# Shaping a nanobody against a DUF6922 protein

The target was a DUF6922 domain-containing protein from Bacillota, and the sequence used may be just one domain of it. Its binding site spanned helices and loops, mixing aromatic side chains with charged and polar ones.

Target sequence: MDSQTQIPEKFKKFFWDIEFEDLDIQRHKAFIITRLLNFGDQDCIKWLFSTYSKGEIKDVVKNSRSLLKKPARFWQLYFDLKEDEMRCFEVFKKMEGMFPF

Starting nanobody (VHH): QLQLVESGGGLVQPGGSLRLSCAASGFDILGSMMAWVRQPHGKGLEYIATIVVVLGLIYYSDSVKGRFTISRDNAKNTLYLQMNSLKPEDTAMYYCARLKFDEDPRIDYKGQGTQVTVSS

Predicted structure:
């Protein structure tokens, strides 16, 4: 029997634009982590760090193109990362003047 | 057929107010991330207010913070922008937009726009 953790139902609201029951915590790891780092509450963050390793979460922070500016700054500081180590800052520069949030 | 129809633009004096509306059809704004964007003549698009509708999570640009208020009426499938303390710098074409954040942040759909002109 697979004892793999499923996404708690109380977090369904953070996945407003997809079929929540289709999410797989292994297959959709990058998407789930990015979404909850952007929009999740404290309970979401606790669940993320209990479900994925710190290294897995850090890898997503480095490689995501869709972190929002405020979350990106927070997680940059949390993981002690330089801007050039995070792909989302390349996206911000490319979109300067179009996406100021 | 998806449609976003902006209305409520016009000519207003500095310090005045306007309320923009955006009627959406073909999709449910409740399941969307929506924005007001503006384009001054001869310039690029500026995001001014963004909402994740189901969460009620709202972001404003610094240029409009404290003066503009985004809101919605889910039953009417309509997005609003209340604009107070208008300045000549707010003169632009104003668009309602739906956003996607699957891989790259982008505008998925944008309306035809409504002109706002702030002039004495």
């Amino acid at each position: 029997m697979d004892s793999q953790t499923q996404i708690p139902e109380k977090f369904k609201k953070f996945f407003w634009d997809i079929e929540f029951e289709d999410l797989d915590i292994q297959r959709h790891k990058a998407f789930i982590i990015t979404r909850l780092l952007n929009f999740g509450d404290q309970d979401c963050i606790k669940w993320l760090f209990s479900t994925y390793s710190k290294g897995e979460i850090k890898d997503v922070v480095k490689n995501s193109r869709s972190l929002l500016k405020k979350p990106a700054r927070f997680w940059q500081l949390y993981f002690d990362l330089k801007e050039d180590e995070m792909r989302c800052f390349e996206v911000f520069k490319k979109m300067e003047g179009m996406f100021p949030f | 057929q998806l449609q976003l129809v902006e209305s409520g633009g016009g000519l207003v004096q500095p310090g005045g107010s306007l309320r923009l509306s955006c009627a959406a059809s073909g999709f449910d704004i409740l399941g969307s991330m929506m924005a007001w964007v503006r384009q001054p003549h001869g310039k690029g698009l500026e995001y001014i207010a963004t909402i994740v509708v189901v969460l009620g999570l709202i972001y404003y640009s610094d240029s409009v913070k404290g003066r503009f208020t985004i809101s919605r009426d889910n039953a009417k499938n309509t997005l609003y922008l209340q604009m107070n303390s208008l300045k000549p710098e707010d003169t632009a074409m104003y668009y309602c937009a739906r956003l996607k954040f699957d891989e790259d942040p982008r505008i998925d759909y944008k309306g035809q726009g409504t002109q706002v002109t702030v002039s004495s």

Residues are numbered sequentially along each chain, not by an antibody scheme. All structures and outcomes came from computational prediction, and none was checked by experiment. Each variant was built from, and compared with, the current lead, meaning the best design up to that point.

## The CDR loops and the surface around target Trp16

The first variant combined G31R in CDR1 with D104E and P105I in CDR3, and was predicted to bind much more tightly. Binder Gly31 had only grazed target Trp16 and Asp17, whereas arginine lay against Trp16, hydrogen-bonded to the Ile18 backbone and formed a salt bridge with Glu19. Binder Glu104 kept the salt bridge to target Arg65 and added packing against it, while binder Ile105 retained proline's contact with target Ser66 and also reached Phe99. The longer side chains plausibly spanned gaps, though their contributions were not separated. All three mutations were carried forward.

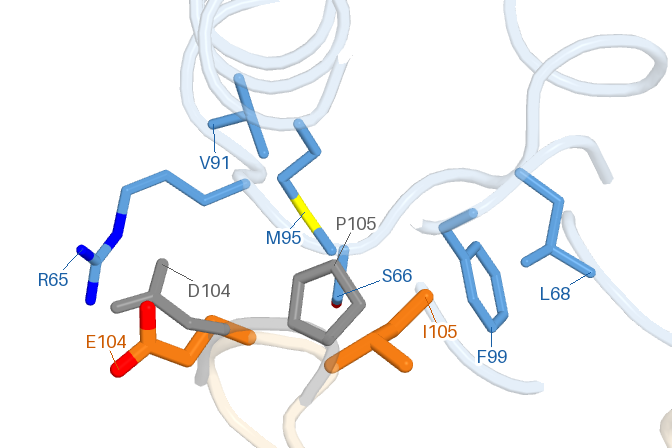
P105I and D104E near target Arg65, Ser66 and Phe99, with old side chains gray, new ones orange and target residues blue. In every panel, a dashed line is a polar contact in that particular model; the discussion ignores those that don't recur across predictions.

D28S in CDR1 and V54G in CDR2 were together predicted to be harmless. Binder residue 28 had no lasting contact in either form. Glycine gave up valine's contact with target Trp16, which suggested that this contact was dispensable. The current lead stayed unchanged.

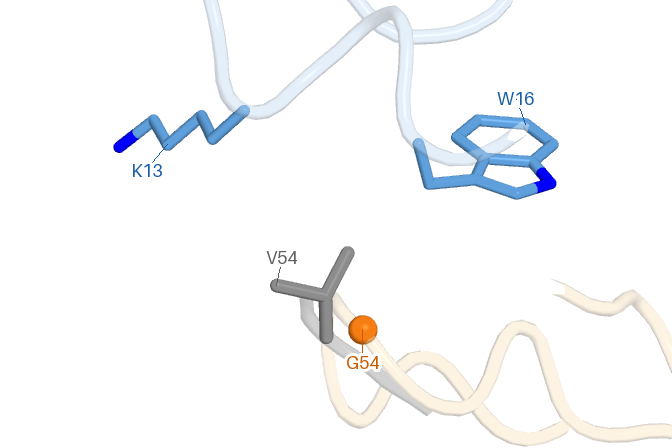
V54G beside target Lys13 and Trp16.

With the CDR2 mutations V52A and L57I, the nanobody was predicted to bind far more weakly, and neither was kept. Binder Val52 had rested on target Trp16, and binder Leu57 on target Phe39, but their replacements only skimmed those rings. Alanine is shorter than valine and isoleucine branches earlier than leucine, so either may have loosened the hydrophobic fit.

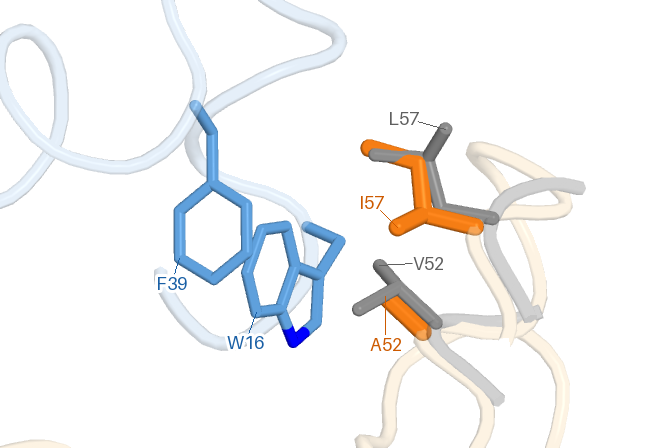
V52A and L57I with target Trp16 and Phe39.

## CDR3 against target Arg35, Phe39 and Ser66

On its own, F101I in CDR3 was predicted to be helpful. The binder's phenylalanine had contacted target Phe39 and Leu68. Isoleucine kept the Phe39 contact and made a backbone hydrogen bond to target Arg35, perhaps because a smaller hydrophobic group let the loop settle differently. The variant became the current lead despite losing the salt bridge from binder Arg31 to target Glu19.

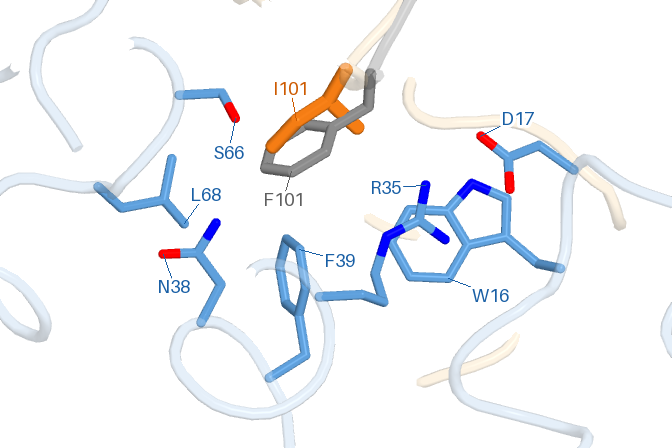
F101I among target Arg35, Phe39 and Leu68.

Next door, D102Y left predicted binding about the same and was not adopted. Aspartate and tyrosine both leaned on target Phe31 and made a backbone hydrogen bond to target Ser66. A main-chain bond needs no particular side chain, which may explain the tolerance.

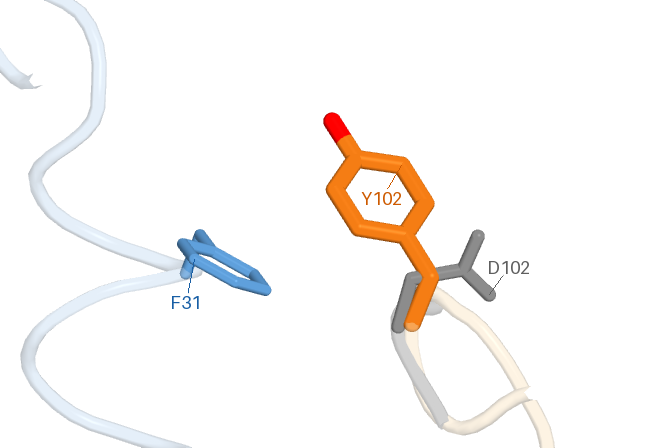
D102Y next to target Phe31.

A variant carrying V52W, D102V and I105W was predicted to bind much more weakly and was dropped. In the current lead, binder Val52 met target Trp16 and Phe39, Asp102 met target Phe31 and Ser66, and Ile105 met target Ser66 and Phe99. The variant could not be placed reliably on the target, so crowding by the tryptophans was only a guess.

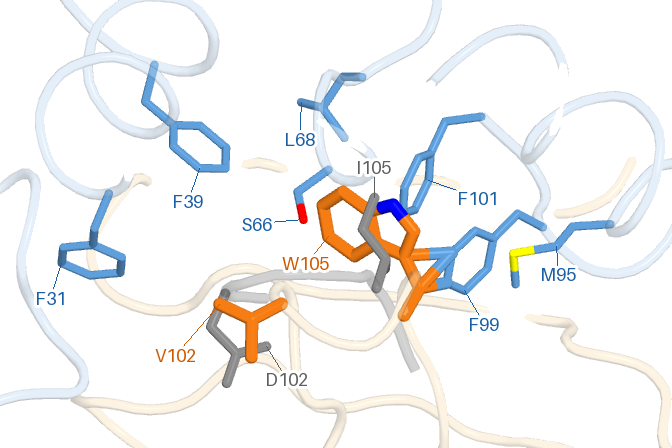
I105W and D102V with target Phe31, Ser66 and Phe99.

Combining V54N, K100D and the reversion I101F was predicted to be very harmful. Binder Asn54 hydrogen-bonded to the target's Lys13 backbone while still touching Trp16, and binder residue 100 had no stable contact either way. Phenylalanine regained target Leu68 but lost the bond to Arg35. Binder Leu55 also left target Phe39, and binder Asp102 lost its bond to target Ser66. Undoing F101I probably contributed, and the set was discarded.

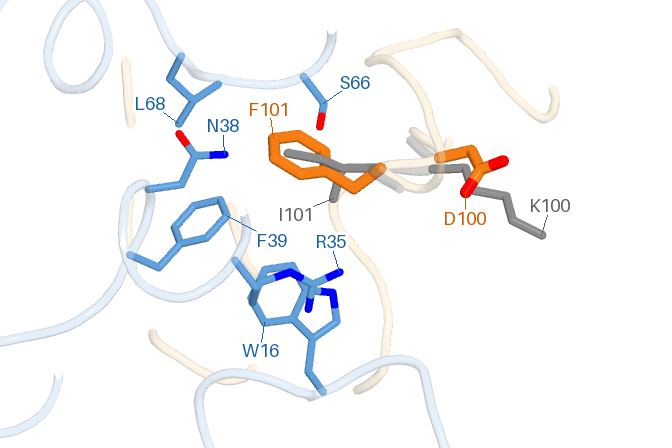
I101F and K100D with target Arg35, Phe39, Ser66 and Leu68.

## The target's C-terminal loop and neighboring contacts

The CDR3 pair I105W and I107Y was predicted to weaken binding. Tryptophan hydrogen-bonded to the target's Ser66 backbone and spread beyond isoleucine's footprint onto target Leu68, Met95, Pro100 and Phe101. Where binder Ile107 had lacked a steady partner, tyrosine lay against target Met98 and bonded to its backbone. These added contacts did not explain the result, a reminder that a broader interface need not be a better one. The pair was not kept.

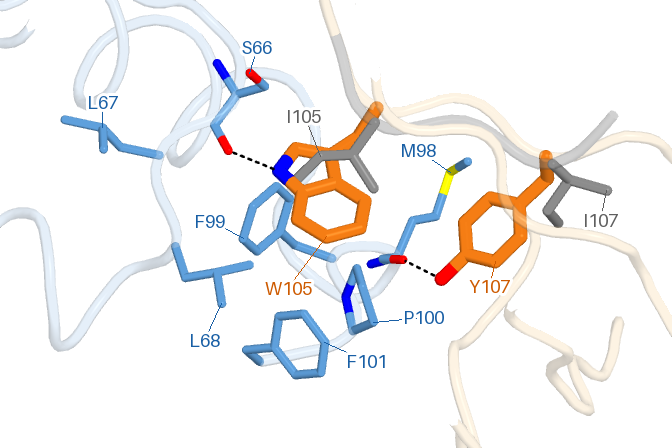
I105W and I107Y against target Ser66, Met98, Phe99 and Phe101.

When S32L, L99M and R106W were introduced together, predicted binding fell sharply and the variant was set aside. Binder residue 32 still only brushed target Trp16, residue 99 lost a faint contact with target Phe99, and residue 106 remained unengaged. The clearest loss was indirect: binder Arg31 no longer bonded to the target's Ile18 backbone. Altered loop shapes were a possible cause, but the direct contacts explained little.

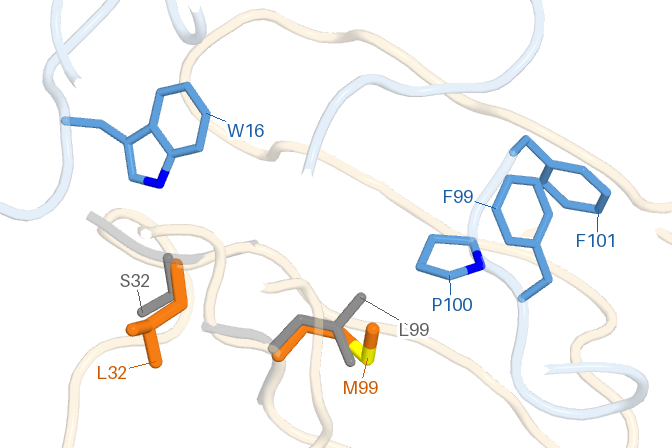
L99M and S32L with target Trp16 and Phe99.

The single mutation I105Y was predicted to be harmful. Tyrosine kept isoleucine's partners, added target Leu68 and hydrogen-bonded to the backbone of target Ser66 and Leu67. Elsewhere, binder Glu104 reached target Val91, and binder Asp102 gained a salt bridge with target Arg35 but approached the like-charged Asp17. Binder Ile101 lost its bond to Arg35. Accommodating the ring seemed to disturb the rest of CDR3, and isoleucine stayed.

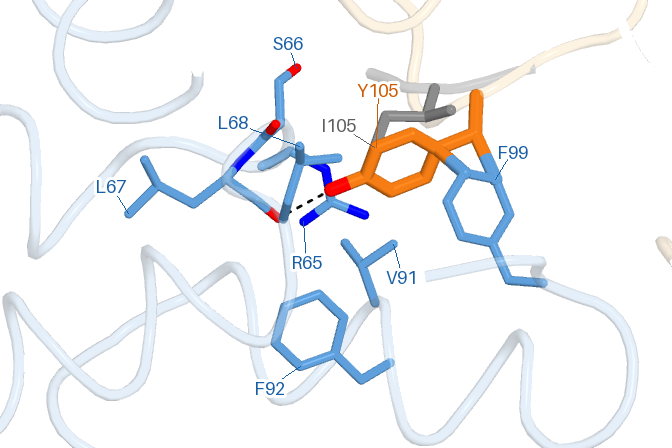
I105Y near target Ser66, Leu67, Leu68 and Phe99.

Pairing M33A in CDR1 with I101G gave a variant predicted to bind far more weakly. Binder Met33 had contacted target Phe101, whereas alanine merely grazed target Trp16. Glycine lost isoleucine's hold on target Arg35 and Phe39, and the bond from binder Asp102 to target Ser66 went too. Lost hydrophobic bulk and a floppier loop could both have mattered. Neither mutation was retained.

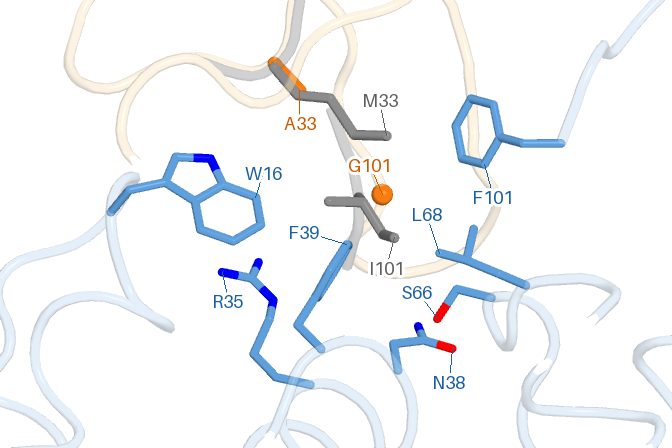
I101G and M33A with target Trp16, Arg35, Phe39 and Phe101.

## CDR1 and CDR2 from target Lys13 to Phe101

R31T, V54A and R106Y were jointly predicted to weaken binding and were not taken forward. Binder Arg31 had bonded to the backbone of target Trp16 and Ile18, while threonine made only glancing contact with Trp16 and Asp17. Binder Ala54 scarcely reached Trp16, and residue 106 again found no partner. Since glycine had been tolerated at 54, losing Arg31 was the likelier cause.

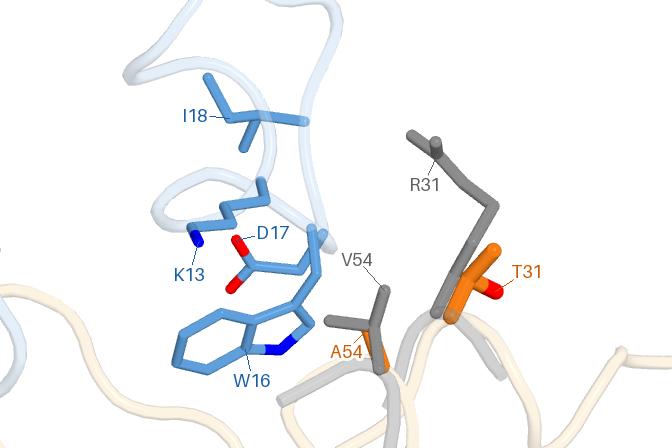
R31T and V54A near target Trp16, Asp17 and Ile18.

The variant with T50V, at the edge of CDR2, and V54N was predicted to bind more tightly. Valine met target Phe101 as threonine had, but with a methyl group replacing the hydroxyl, plausibly a better match for a nonpolar ring. Binder Asn54 traded contact with target Trp16 for a hydrogen bond to the Lys13 backbone. Binder Met33 now rested on Trp16, while binder Leu55 left target Phe39. Both mutations entered the current lead, and neither could be credited alone. V54N had also appeared in a much poorer variant, which showed the risk of judging a mutation by its companions.

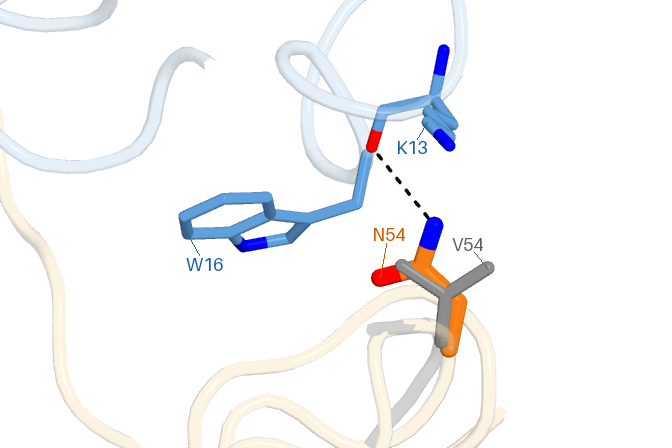
V54N beside target Lys13 and Trp16.

Weaker binding was predicted for V50I, L57V and L99K together, so the current lead stood. Binder Ile50 added target Pro100 to its Phe101 contact, but Val57 fell short of target Phe39, and Lys99 lost leucine's light touch on target Phe99. The binder's framework Tyr47 also lost its main-chain bond with target Met98 and its contact with Phe99. These losses apparently outweighed any gains, as binder Met33 shifted to target Phe101 and Asn54 picked up target Trp16.

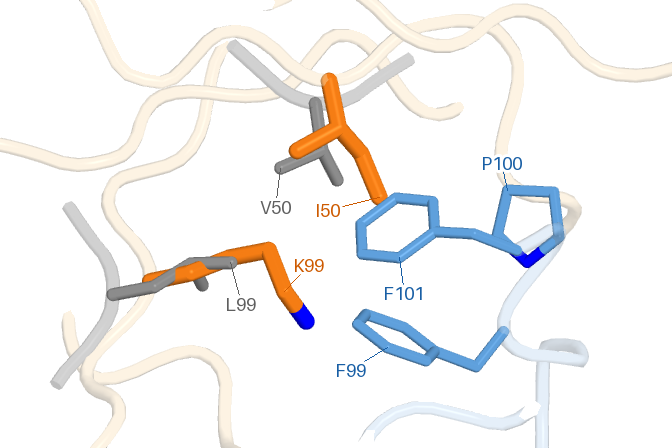
V50I and L99K with target Phe99, Pro100 and Phe101.

## The hydrophobic contacts and backbone bonds of CDR2 and CDR3

R31K, I101R and I105V were predicted to be very harmful as a group and were rejected. Lysine kept the positive charge at 31 but not the bond to target Ile18. Binder Arg101 turned from target Arg35 and Phe39 toward Ser66 and Leu68, possibly repelled by Arg35. Binder Val105 held target Phe99 but lost Ser66, and binder Asp102 lost its bond there too. A new salt bridge from binder Glu103 to target Arg65 did not compensate.

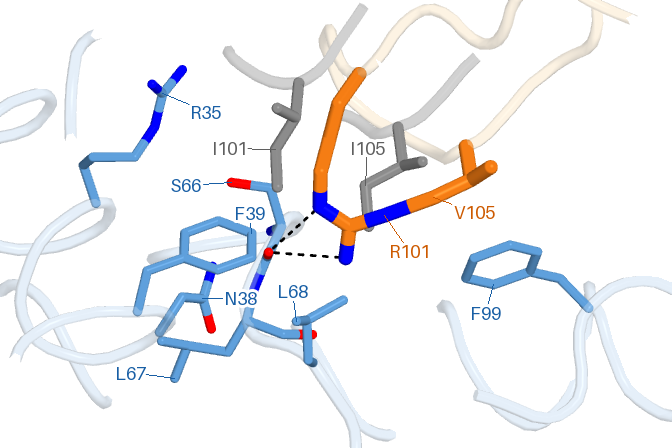
I101R and I105V among target Arg35, Phe39, Ser66 and Phe99.

Introducing L55D and I101D made predicted binding far weaker, and the current lead was retained. Binder Leu55 had nestled against target Lys13, Phe14 and Trp16, and binder Ile101 against target Phe39. No trustworthy arrangement of the new complex emerged, but the cost of burying charges against aromatic surfaces was a reasonable explanation.

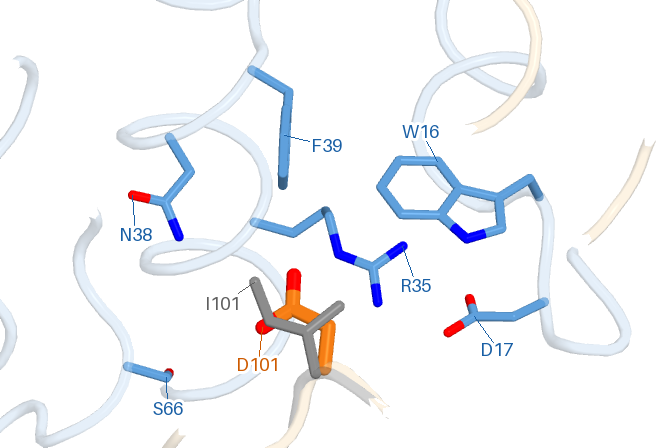
I101D, laid onto the earlier design's pose, with target Trp16, Arg35 and Phe39.

At the same positions, L55H with I101Y was predicted to bind much more weakly. Histidine retained only target Lys13. Tyrosine touched target Trp16, Arg35, Phe39 and Ser66 and hydrogen-bonded to Asn38, but lacked the backbone bond to Arg35. Binder Asn54 and Asp102 also lost their hydrogen bonds, and Ile105 left target Ser66. The rings may have fitted poorly enough to displace their neighbors, and both were discarded.

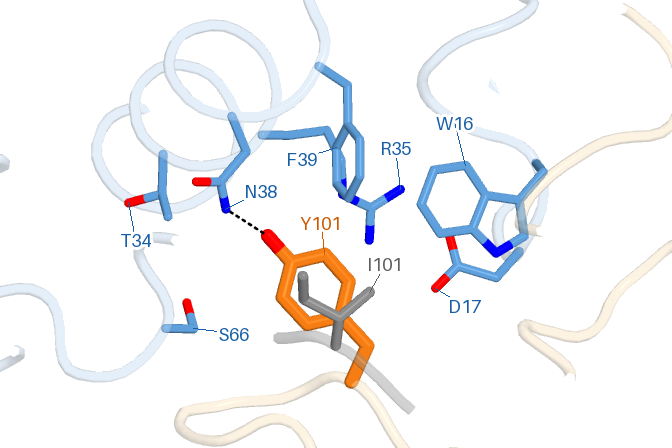
I101Y among target Trp16, Arg35, Asn38 and Phe39.

The reversion V50T, made with D102Y and D108S, was predicted to be harmful and was not kept. Binder residues 50 and 102 retained their partners, and 108 still had no steady one. Elsewhere, binder Asn54 replaced Met33 against target Trp16, and binder Ile105 lost target Ser66. Because D102Y alone had been neutral, suspicion fell on the other mutations, though the contacts did not settle it.

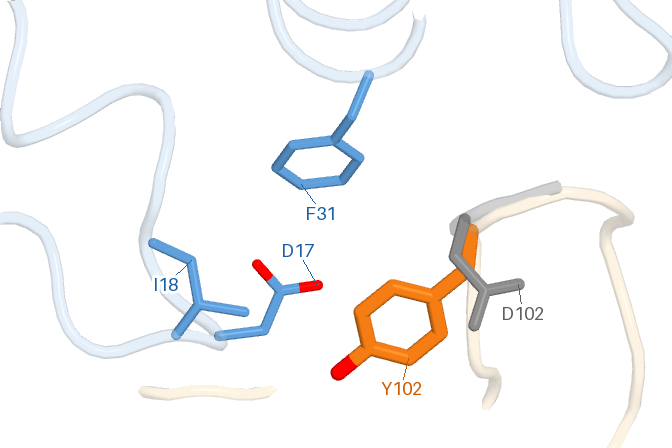
D102Y with target Asp17, Ile18 and Phe31.

With I105N alone, the nanobody was predicted to bind more weakly. Asparagine touched target Phe99 but no longer Ser66. Binder Ile101 gained target Leu68 while losing its bond to Arg35, and binder Glu104 reached target Val91, partly echoing I105Y. Isoleucine at 105, which stayed, therefore seemed to help position the loop as well as supply a nonpolar contact.

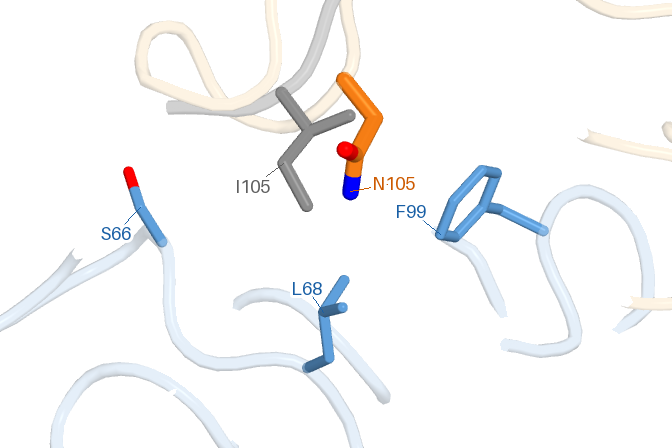
I105N near target Ser66, Leu68 and Phe99.

## The interface as a whole

The best design was the variant that introduced T50V and V54N, which also carried G31R, F101I, D104E and P105I. It was predicted to bind much more tightly than the starting nanobody, with a confidently modelled interface.

Final sequence: QLQLVESGGGLVQPGGSLRLSCAASGFDILRSMMAWVRQPHGKGLEYIAVIVVNLGLIYYSDSVKGRFTISRDNAKNTLYLQMNSLKPEDTAMYYCARLKIDEEIRIDYKGQGTQVTVSS

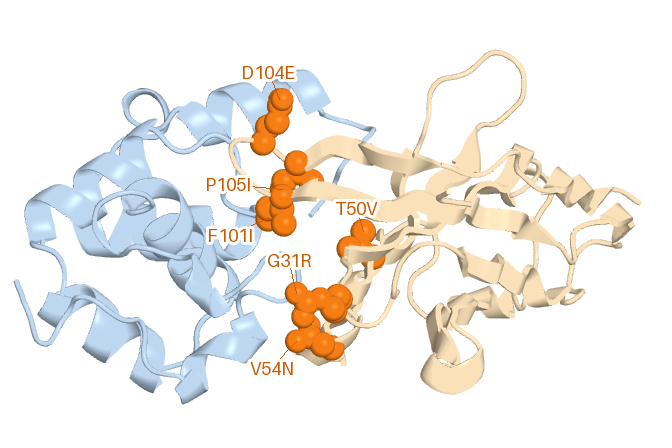
The whole final complex, with the target pale blue, the binder pale orange and side chains that differ from the start as orange spheres.

The predictions favored a binder that covered the target's aromatic rings with medium-sized aliphatic side chains. Binder Met33, Val52, Leu55 and Leu57 covered the patch formed by target Phe14, Trp16 and Phe39. Binder Val50, alongside the unvaried Tyr47 and Tyr59, met the target's C-terminal loop. The clearest preferences, supported by single mutations, were for isoleucine at binder 101, against target Phe39, and at binder 105, against target Ser66 and Phe99.

Around this core, the favored design used hydrogen bonds involving backbone atoms: binder Arg31 to target Ile18, Asn54 to target Lys13, Ile101 to target Arg35 and Asp102 to target Ser66. An acidic side chain at binder 104 paired with target Arg65. Binder positions 28, 54 and 102 tolerated some variation.

The predictions argued against aromatic rings at binder 101 or 105, even when they added contacts, and against polar asparagine at 105. Less directly, because the mutations came in groups, they disfavored charges at 55 or 101 and shorter side chains at 31, 33, 52, 57 or 101. Overall, they favored a close hydrophobic fit that left the backbone hydrogen bonds intact.